The target is a DUF952 domain-containing protein from Streptacidiphilus, and the sequence used here may be a single domain of it. The site is a largely nonpolar surface assembled from helices, strands and loops.

Target sequence: MLFHLTPLDAWLEHPDRPYTTPSLALEGFIHCSADEDQALEVANARFRAARGPLMVLLVDEGVLDPPVRWEEAKDGGTYPHVYGPVNRAAVVGMLEVRRDAEGRWASLAVWS

Starting minibinder, 73 residues: GMKYYAYSFDAKVRKGDKIEEKKIMGEYLKPASESDITEKEVKELLRKQLKARGIDEKDVVDVERKLLAKKEL

This is the structural model for those sequences.
């Protein structure tokens, strides 16, 4: 199971076609995380100032059309990268990222 | 505008002598002017998702269904 952070608005922008990100165009792949802890670290590093709902997409690698490569980042962690648009059927769940009292992204909750 | 629905389907699927659990999320769009999503539409959504995964409906022994979200776009 791969974890992908997205603003809800980005997921819903083109619900009739494969999901893409700016990183796909600029870097050649979509950034994912291996687990909840890695996803929350990325949320606080890259989405701290996000307005509106921030979501984690649960991506089933067995359904995903593009290849996944596990690549080392500067922090020494290994992160899954999706080399192409995400076919929407590969997303098998969504969770909302919740802030704590200090405004940090701290947990994942059932989407509603 | 459009009404957008996301459903979770947790399916138990027979594969030989074993039962496998499959997580499926189905998305459904209809015009905002139309009635709310019907039971028939939700069942058809699941059927399409199973077909896309090559899962024969006869092999599905149980499904838990949840509405994850309903949004107006």
């Amino acid at each position: 199971m791969l974890f992908h952070l997205t603003p809800l608005d980005a997921w819903l922008e083109h619900p009739d076609r494969p999901y893409t990100t700016p990183s796909l165009a600029l870097e050649g792949f979509i950034h994912c995380s291996a687990d909840e802890d890695q996803a929350l670290e990325v949320a606080n590093a890259r989405f701290r100032a996000a307005r509106g709902p921030l979501m984690v997409l649960l991506v089933d690698e067995g359904v995903l059309d593009p290849p996944v490569r596990w690549e080392e980042a500067k922090d020494g962690g290994t992160y899954p990268h999706v080399y192409g648009p995400v076919n929407r059927a590969a997303v098998v769940g969504m969770l909302e990222v919740r802030r704590d009292a200090e405004g940090r992204w701290a947990s994942l909750a059932v989407w509603s | 505008g459009m009404k957008y629905y996301a459903y979770s389907f947790d399916a138990k699927v027979r594969k030989g002598d074993k039962i496998e659990e499959k997580k499926i999320m189905g998305e459904y769009l209809k015009p905002a002017s139309e009635s709310d999503i019907t039971e028939k539409e939700v069942k058809e959504l699941l059927r399409k998702q199973l077909k896309a995964r090559g899962i024969d409906e006869k092999d599905v022994v149980d499904v838990e269904r949840k509405l994850l979200a309903k949004k107006e776009l």

The target's helices contribute residues such as Leu8, Trp11 and Leu12, its strands Met55, Val92, Gly93, Met94 and Glu96, and its loops Val91 and Trp111. The binder meets them with three strands and a helix. All structures and binding outcomes described here come from computation, not measurement. Each mutant carries substitutions in the binder and is compared with the template, the best design so far, which at first is the starting sequence.

## Mutant 1

The alanine 6 to arginine mutant looks, in prediction, like a far worse binder than the template. Ala6, on the binder's first strand, rests against target Trp111; with arginine there, no reliable complex emerges. A long, charged side chain probably cannot fit where a methyl group sits. The template stands.

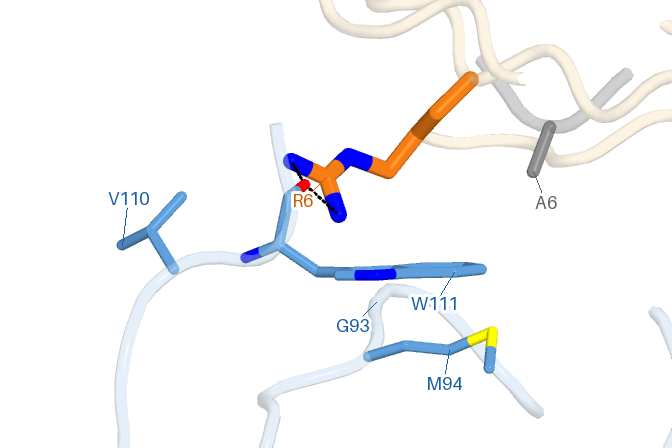
Alanine 6 to arginine near target Gly93, Met94, Val110 and Trp111, with the old side chain in gray, the new one in orange and target residues in blue. Here and below, any dashes link polar atoms that lie close in one sampled model; the text goes by what most predictions agree on, which may be fewer bonds.

## Mutant 2

Changing alanine 69 to arginine is predicted to weaken binding. On the binder's third strand, both the old and new side chains touch target Trp111, so the contacts alone do not explain the decline. A charge may be costly in these nonpolar surroundings. Alanine is retained.

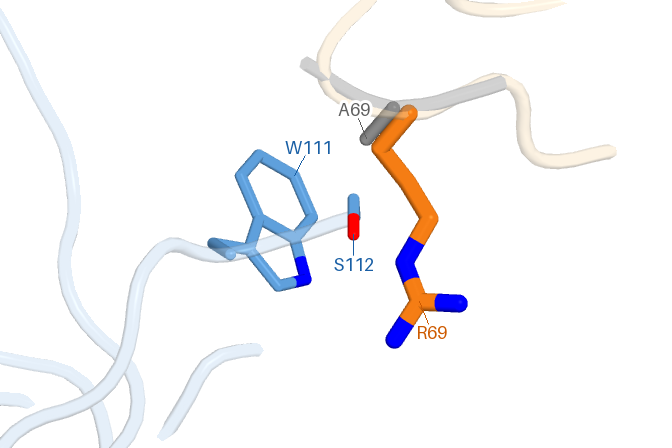
Alanine 69 to arginine, beside target Trp111 and Ser112.

## Mutant 3

With methionine 25 to phenylalanine and leucine 73 to valine, predicted binding gets much worse. In the template, Met25 on the second strand lies across target Val91, Val92, Gly93 and Met94, while Leu73 at the end of the third strand meets target Leu12. The mutant cannot be placed on the target with confidence. This pair alone cannot tell us which substitution is responsible, and both are dropped.

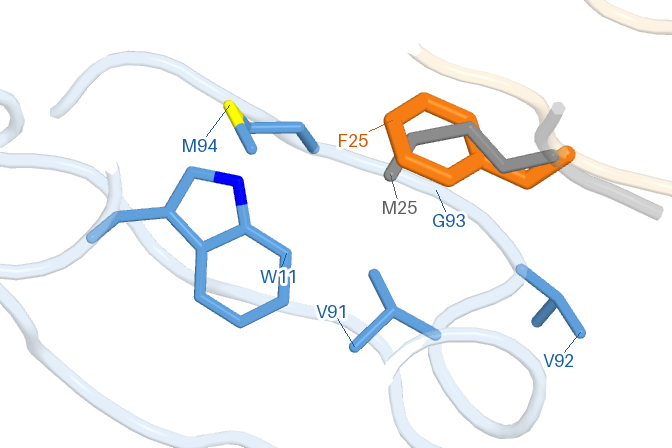
Methionine 25 to phenylalanine, with target Trp11 and Val91 through Met94.

## Mutant 4

When alanine 69 to leucine is introduced into the template, predicted binding improves. Whereas alanine touches target Trp111, leucine reaches target Leu8, Met55 and Met94. The binder shifts, bringing its Tyr4, Ala6 and Leu68 against target Met94 as well.

The move costs the hydrogen bonds from binder Tyr4 to target Trp11 and from binder Arg53 to the backbone of target Ala89, along with the contact between binder Leu29 and target Pro15. Burying more nonpolar surface appears to outweigh these losses. Since arginine is also large, the benefit probably requires hydrophobic character as well as size. This mutant becomes the template.

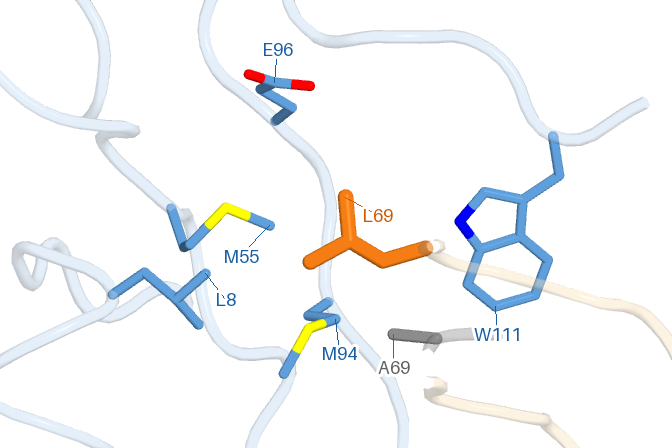
Alanine 69 to leucine, among target Leu8, Met55, Met94, Glu96 and Trp111.

## Mutant 5

The mutant combining tyrosine 4 to aspartate with arginine 53 to asparagine looks like a far worse binder in the model, and is set aside. Tyr4, on the first strand, covers target Leu12 and Met94 in the template, while Arg53 on the binder's helix only grazes target Ala89. No dependable binding arrangement is found for the mutant. Exchanging a ring for a short acid on a greasy surface is the likelier cause, though it is not tested alone.

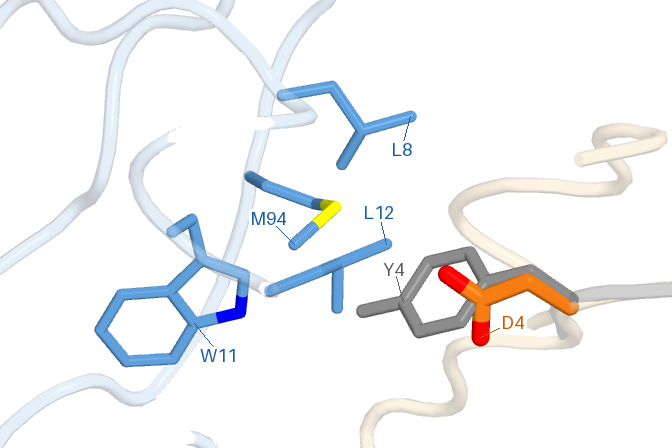
Tyrosine 4 to aspartate, with the mutant overlaid on the earlier design's pose near target Leu8, Trp11, Leu12 and Met94.

## Mutant 6

On its own, methionine 25 to phenylalanine is predicted to weaken binding greatly. The ring still lies over target Val91 through Met94 but loses methionine's contact with target Trp11. Binder Tyr4 gains target Leu8, while binder Glu27 loses its salt bridge to target Arg88 and binder Leu68 leaves target Met94. A rigid ring seems to follow this surface less well than a flexible chain, which may also account for mutant 3. Methionine stays.

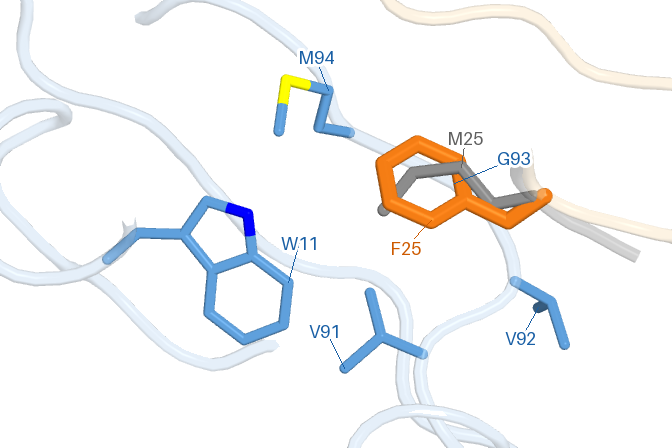
Methionine 25 to phenylalanine, against target Trp11, Val91, Val92, Gly93 and Met94.

## Mutant 7

For lysine 23 to isoleucine, modelled binding gets worse. Lys23 on the second strand leans on target Val92, presumably through its hydrocarbon stem, whereas isoleucine hardly reaches it. Binder Tyr4 also loses target Met94, although binder Arg53 regains its hydrogen bond to target Ala89 and binder Leu69 touches target Trp111. A side chain branched close to the backbone may be the wrong shape here, and lysine is kept.

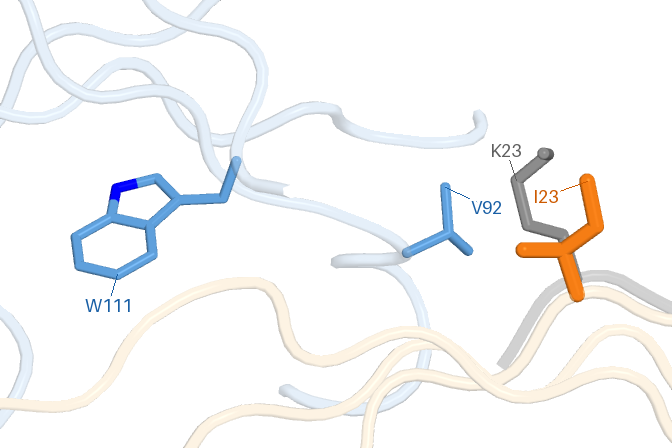
Lysine 23 to isoleucine, near target Val92 and Trp111.

## Mutant 8

When methionine 25 to leucine and leucine 69 to tyrosine are introduced together, predicted binding is essentially unchanged. Binder Leu25 holds target Val91 and Val92 but gives up Trp11, Gly93 and Met94. Binder Tyr69 keeps target Met55 and Met94, loses Leu8, and both touches and hydrogen bonds to Glu96.

Elsewhere, binder Tyr4 gains target Leu8 and binder Lys70 gains target Trp111, while the salt bridges to target Arg88 and Glu96 disappear. A loss at one position may offset a gain at the other, but the pair cannot establish this. The template is not replaced.

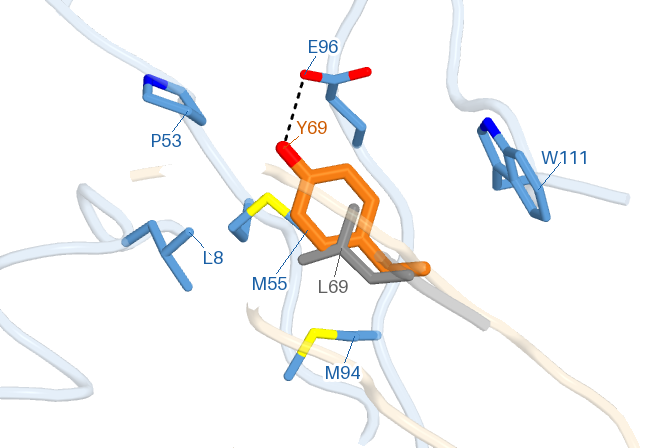
Leucine 69 to tyrosine, surrounded by target Leu8, Pro53, Met55, Met94, Glu96 and Trp111.

## Mutant 9

The glutamate 27 to tryptophan mutant is predicted to be a far worse binder than the template. Glu27, on the second strand, lies against target Trp11, hydrogen bonds to it and pairs with target Arg88. With tryptophan, the model finds no convincing complex. The bulky indole cannot accept a hydrogen bond as a carboxylate does, and may also crowd the site. It is not adopted.

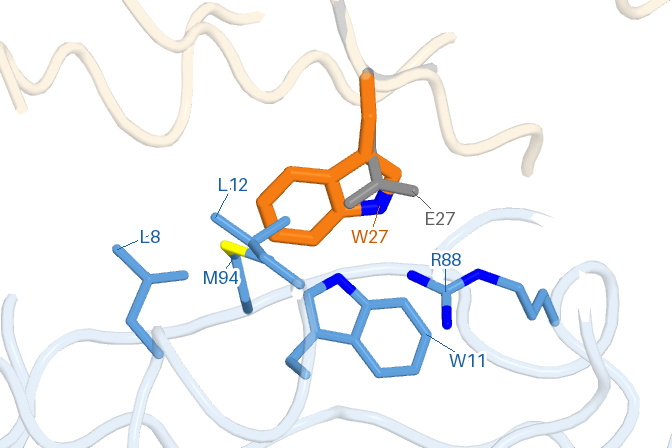
Glutamate 27 to tryptophan, with the mutant superposed on the earlier design's pose beside target Trp11, Leu12, Arg88 and Met94.

## Mutant 10

Leucine 68 to isoleucine with lysine 71 to proline is predicted to weaken binding. On the third strand, Leu68 contacts target Gly93, Met94 and Trp111, but isoleucine only brushes Trp111. Lys71 touches target Leu8 and Pro53 and forms a salt bridge with Glu96; proline meets target Leu12 instead.

The binder shifts, recovering the interactions surrendered in mutant 4 while its Tyr4 and Ala6 leave target Met94 and its Met25 leaves target Trp11. Proline lacks a backbone NH and often distorts strands, but either substitution could be at fault. Neither is kept.

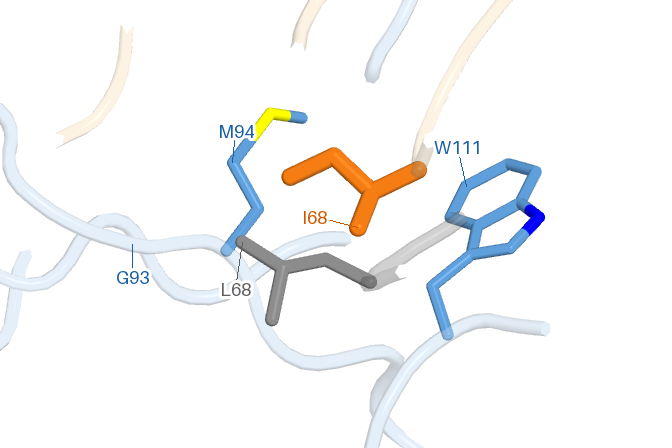
Leucine 68 to isoleucine, next to target Gly93, Met94 and Trp111.

## Mutant 11

With lysine 23 to leucine, predicted binding stays about where it was. Leucine preserves the contact with target Val92 that isoleucine nearly loses, suggesting that reach matters more here than positive charge. The binder shifts and trades contacts much as in mutant 10, so that movement need not be harmful in itself. Without a clear gain, Lys23 remains in the binder.

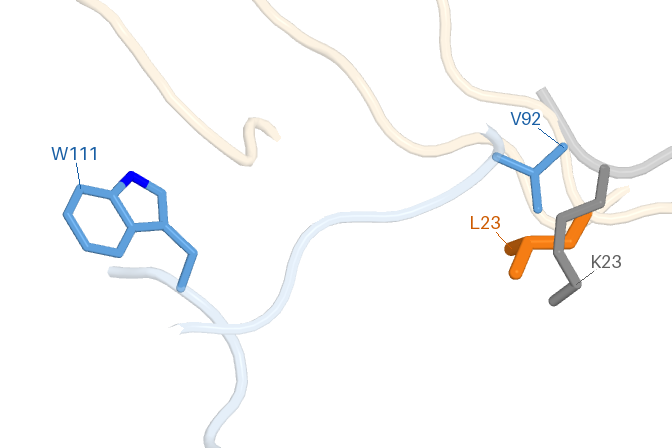
Lysine 23 to leucine, with target Val92 and Trp111.

## Mutant 12

When tyrosine 4 to isoleucine is introduced, computed binding is weakened. Isoleucine keeps target Leu12 and adds Leu8 but no longer reaches Met94. Binder Arg53 settles against target Ala89, while binder Glu27 loses its salt bridge and binder Leu73 leaves target Leu12. Hydrophobicity alone seems insufficient where the longer ring spans from the target's helix to its strand. Tyrosine is retained.

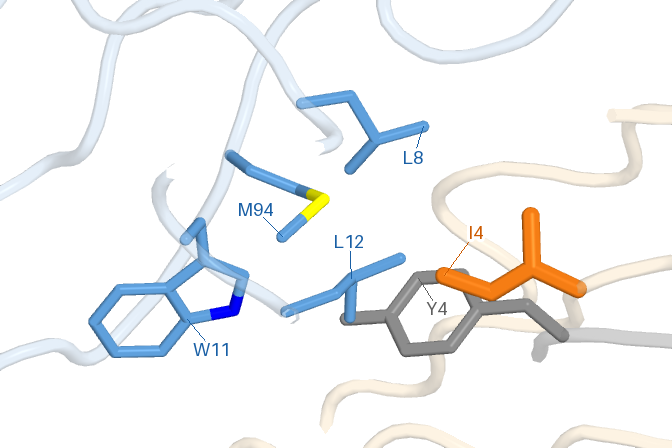
Tyrosine 4 to isoleucine, near target Leu8, Trp11, Leu12 and Met94.

## Mutant 13

The mutant with serine 8 to asparagine and leucine 73 to glutamine looks far worse than the template in predicted binding, and is discarded. Ser8, on the first strand, only skims target Val92 and Trp111, and asparagine skims Val92 alone. Binder Gln73 keeps little of leucine's contact with target Leu12.

The binder again shifts, its Tyr4 and Ala6 leaving target Met94 and its Leu68 leaving target Gly93. A polar amide is a poor partner for leucine, but these modest changes do not fully explain so large a decline, and the two substitutions cannot be separated.

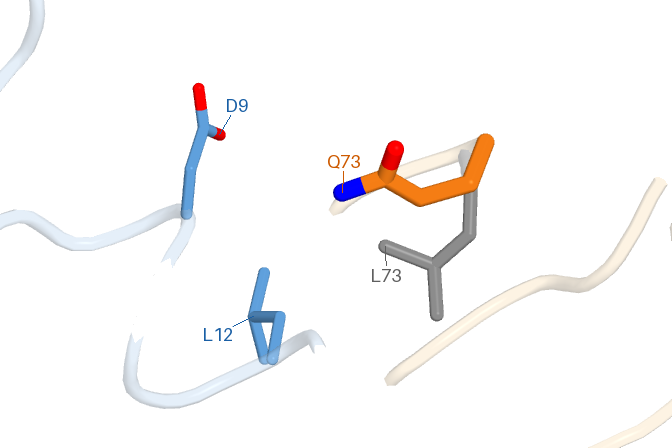
Leucine 73 to glutamine near target Asp9 and Leu12, with the old binder laid onto the new pose.

## Mutant 14

Tyrosine 4 to alanine with glutamate 27 to arginine is predicted to weaken binding severely. No trustworthy complex is obtained. Alanine removes the binder ring that covers target Leu12 and Met94, while arginine replaces the acid that engages target Trp11 and Arg88 with a charge likely to repel the latter. Either could suffice, and the template stands.

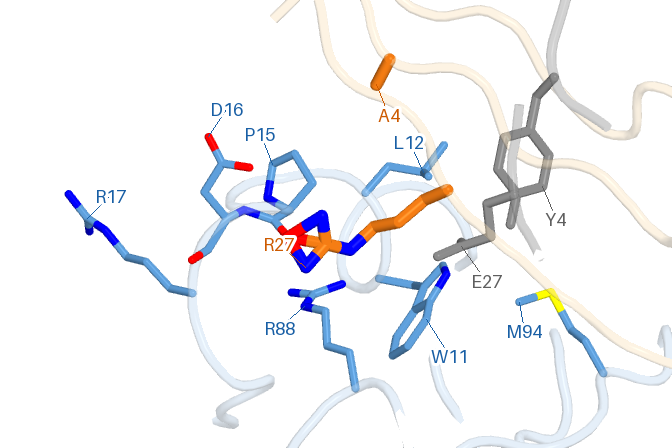
Glutamate 27 to arginine and tyrosine 4 to alanine, with target Trp11, Leu12, Pro15, Arg88 and Met94.

## Mutant 15

With glutamate 27 to aspartate and leucine 69 to tyrosine, predicted binding gets better. The shorter binder Asp27 keeps the hydrogen bond to target Trp11 but loses the packing against it and the salt bridge to Arg88. Binder Tyr69 lies on target Met55, Met94 and Glu96, giving up Leu8, which binder Tyr4 now touches. Binder Arg53 also gains target Ala89, while binder Leu68, Lys71 and Leu73 lose their respective interactions with target Met94, Glu96 and Leu12.

The two salt bridges thus appear dispensable. Tyr69 is also present in mutant 8, so the better result here could reflect keeping Met25, adding Asp27, or both. The two substitutions enter the template together.

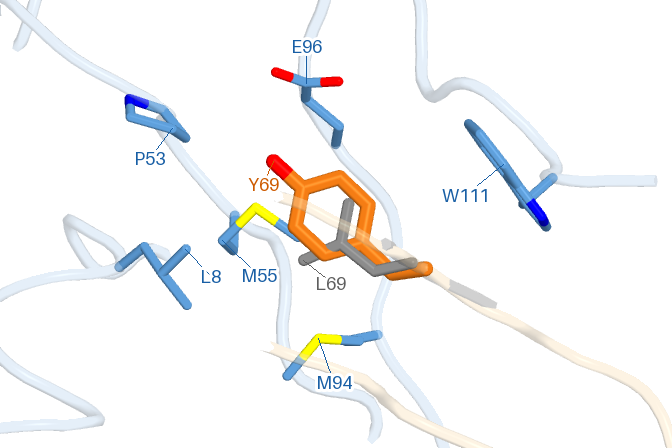
Leucine 69 to tyrosine, with target Leu8, Pro53, Met55, Met94, Glu96 and Trp111.

## Mutant 16

When lysine 23 to glutamate is introduced into the new template, modelled binding is weakened. Glutamate still touches target Val92 but brings its negative charge close to target Asp60. Because neutral leucine is tolerated in mutant 11, repulsion is a better explanation than loss of the positive charge. Lysine stays.

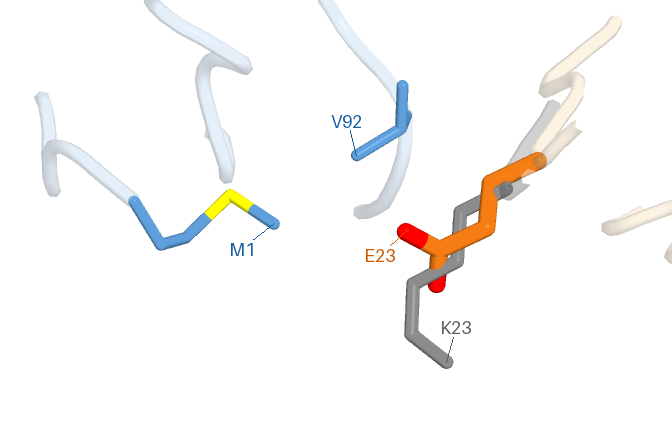
Lysine 23 to glutamate, beside target Met1 and Val92.

## Mutant 17

The leucine 68 to tyrosine mutant looks like a far worse binder in prediction. Leucine now touches only target Gly93; tyrosine adds target Met94, Leu95 and Val110, and binder Leu73 gains target Leu8. These added contacts do not explain the result. The ring may be crowded, or its hydroxyl buried without a partner. It is not carried forward.

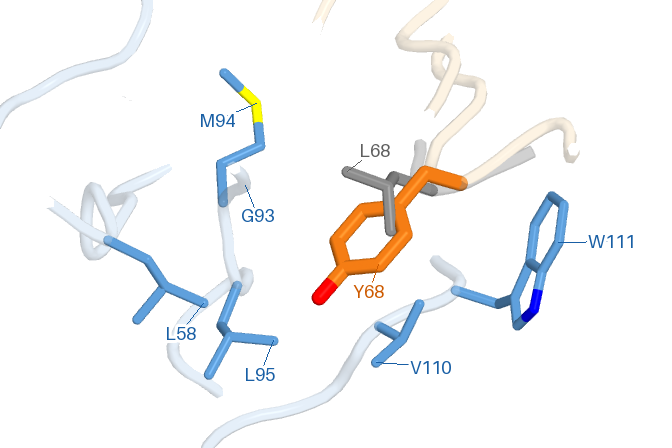
Leucine 68 to tyrosine, among target Leu58, Gly93, Met94, Leu95, Val110 and Trp111.

## Mutant 18

Alanine 6 to isoleucine is predicted to weaken binding sharply. Isoleucine keeps alanine's contact with target Met94 and adds Trp111, but the binder moves. Its Tyr4 leaves target Leu8 and Met94, and its Lys23 leaves target Val92. New contacts with target Pro15 and a salt bridge from binder Asp27 to target Arg88 apparently do not compensate. Together with mutant 1, this suggests little room at position 6, whatever the polarity. Alanine is kept.

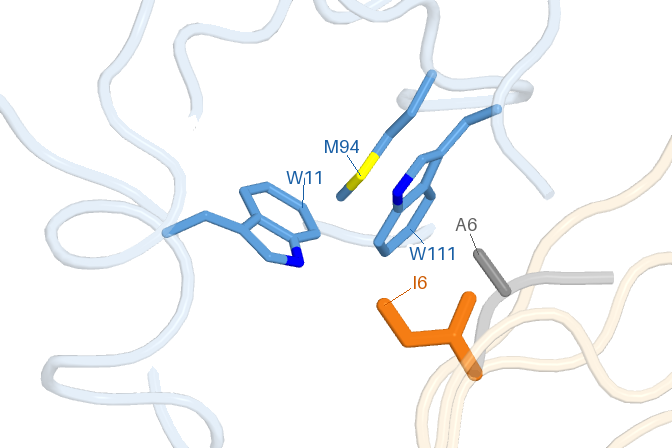
Alanine 6 to isoleucine, near target Trp11, Met94 and Trp111.

## Mutant 19

For leucine 67 to phenylalanine, predicted binding stays roughly level. Leu67, on the third strand, rests against target Trp111, whereas phenylalanine makes only glancing contact. Binder Lys71 gains target Leu8, and binder Leu68 loses target Gly93. This position seems fairly forgiving, but pairing aromatic rings brings no evident benefit, and leucine remains.

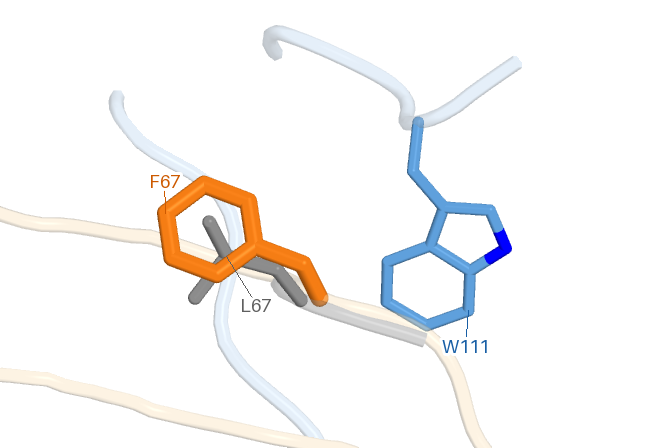
Leucine 67 to phenylalanine, beside target Trp111.

## The resulting design

The best design is mutant 15, which has aspartate at position 27 and tyrosine at position 69. It is predicted to bind far better than the starting sequence, with a confidently modelled interface.

Final sequence: GMKYYAYSFDAKVRKGDKIEEKKIMGDYLKPASESDITEKEVKELLRKQLKARGIDEKDVVDVERKLLYKKEL

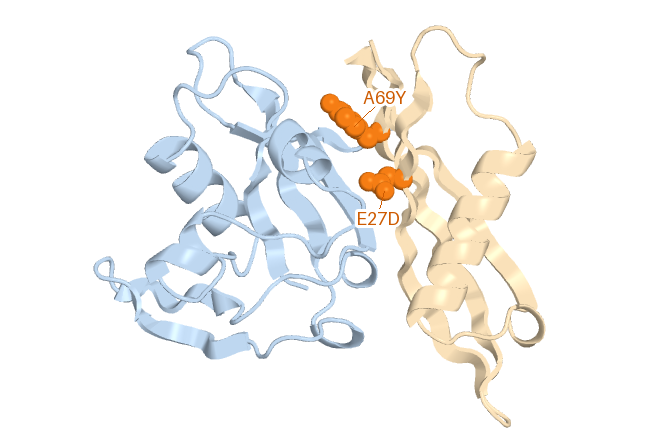
The whole final complex, with the target in pale blue, the binder in pale orange and the side chains that differ from the start as orange spheres.

The predictions favor a binder that closely covers the nonpolar surface around target Met94. Binder position 69 does best with a large, uncharged side chain, leucine or tyrosine, reaching target Met55 and Met94. Position 4 favors tyrosine, which in the final model spans target Leu8, Leu12 and Met94 and hydrogen bonds to Trp11. Position 25 suits a flexible methionine along target Val91 through Met94, position 6 a small alanine, and position 68 leucine beside target Gly93.

Around this core, the predictions favor an acid at binder position 27 that hydrogen bonds to target Trp11, with or without a salt bridge, and lysine or leucine at position 23 to reach target Val92. They argue against bulky side chains at binder position 6, aromatic rings at 25, 27 and 68, arginine at 69, and isoleucine or a negative charge at 23. On this surface, a side chain that fits appears to be worth more than one that merely touches more residues.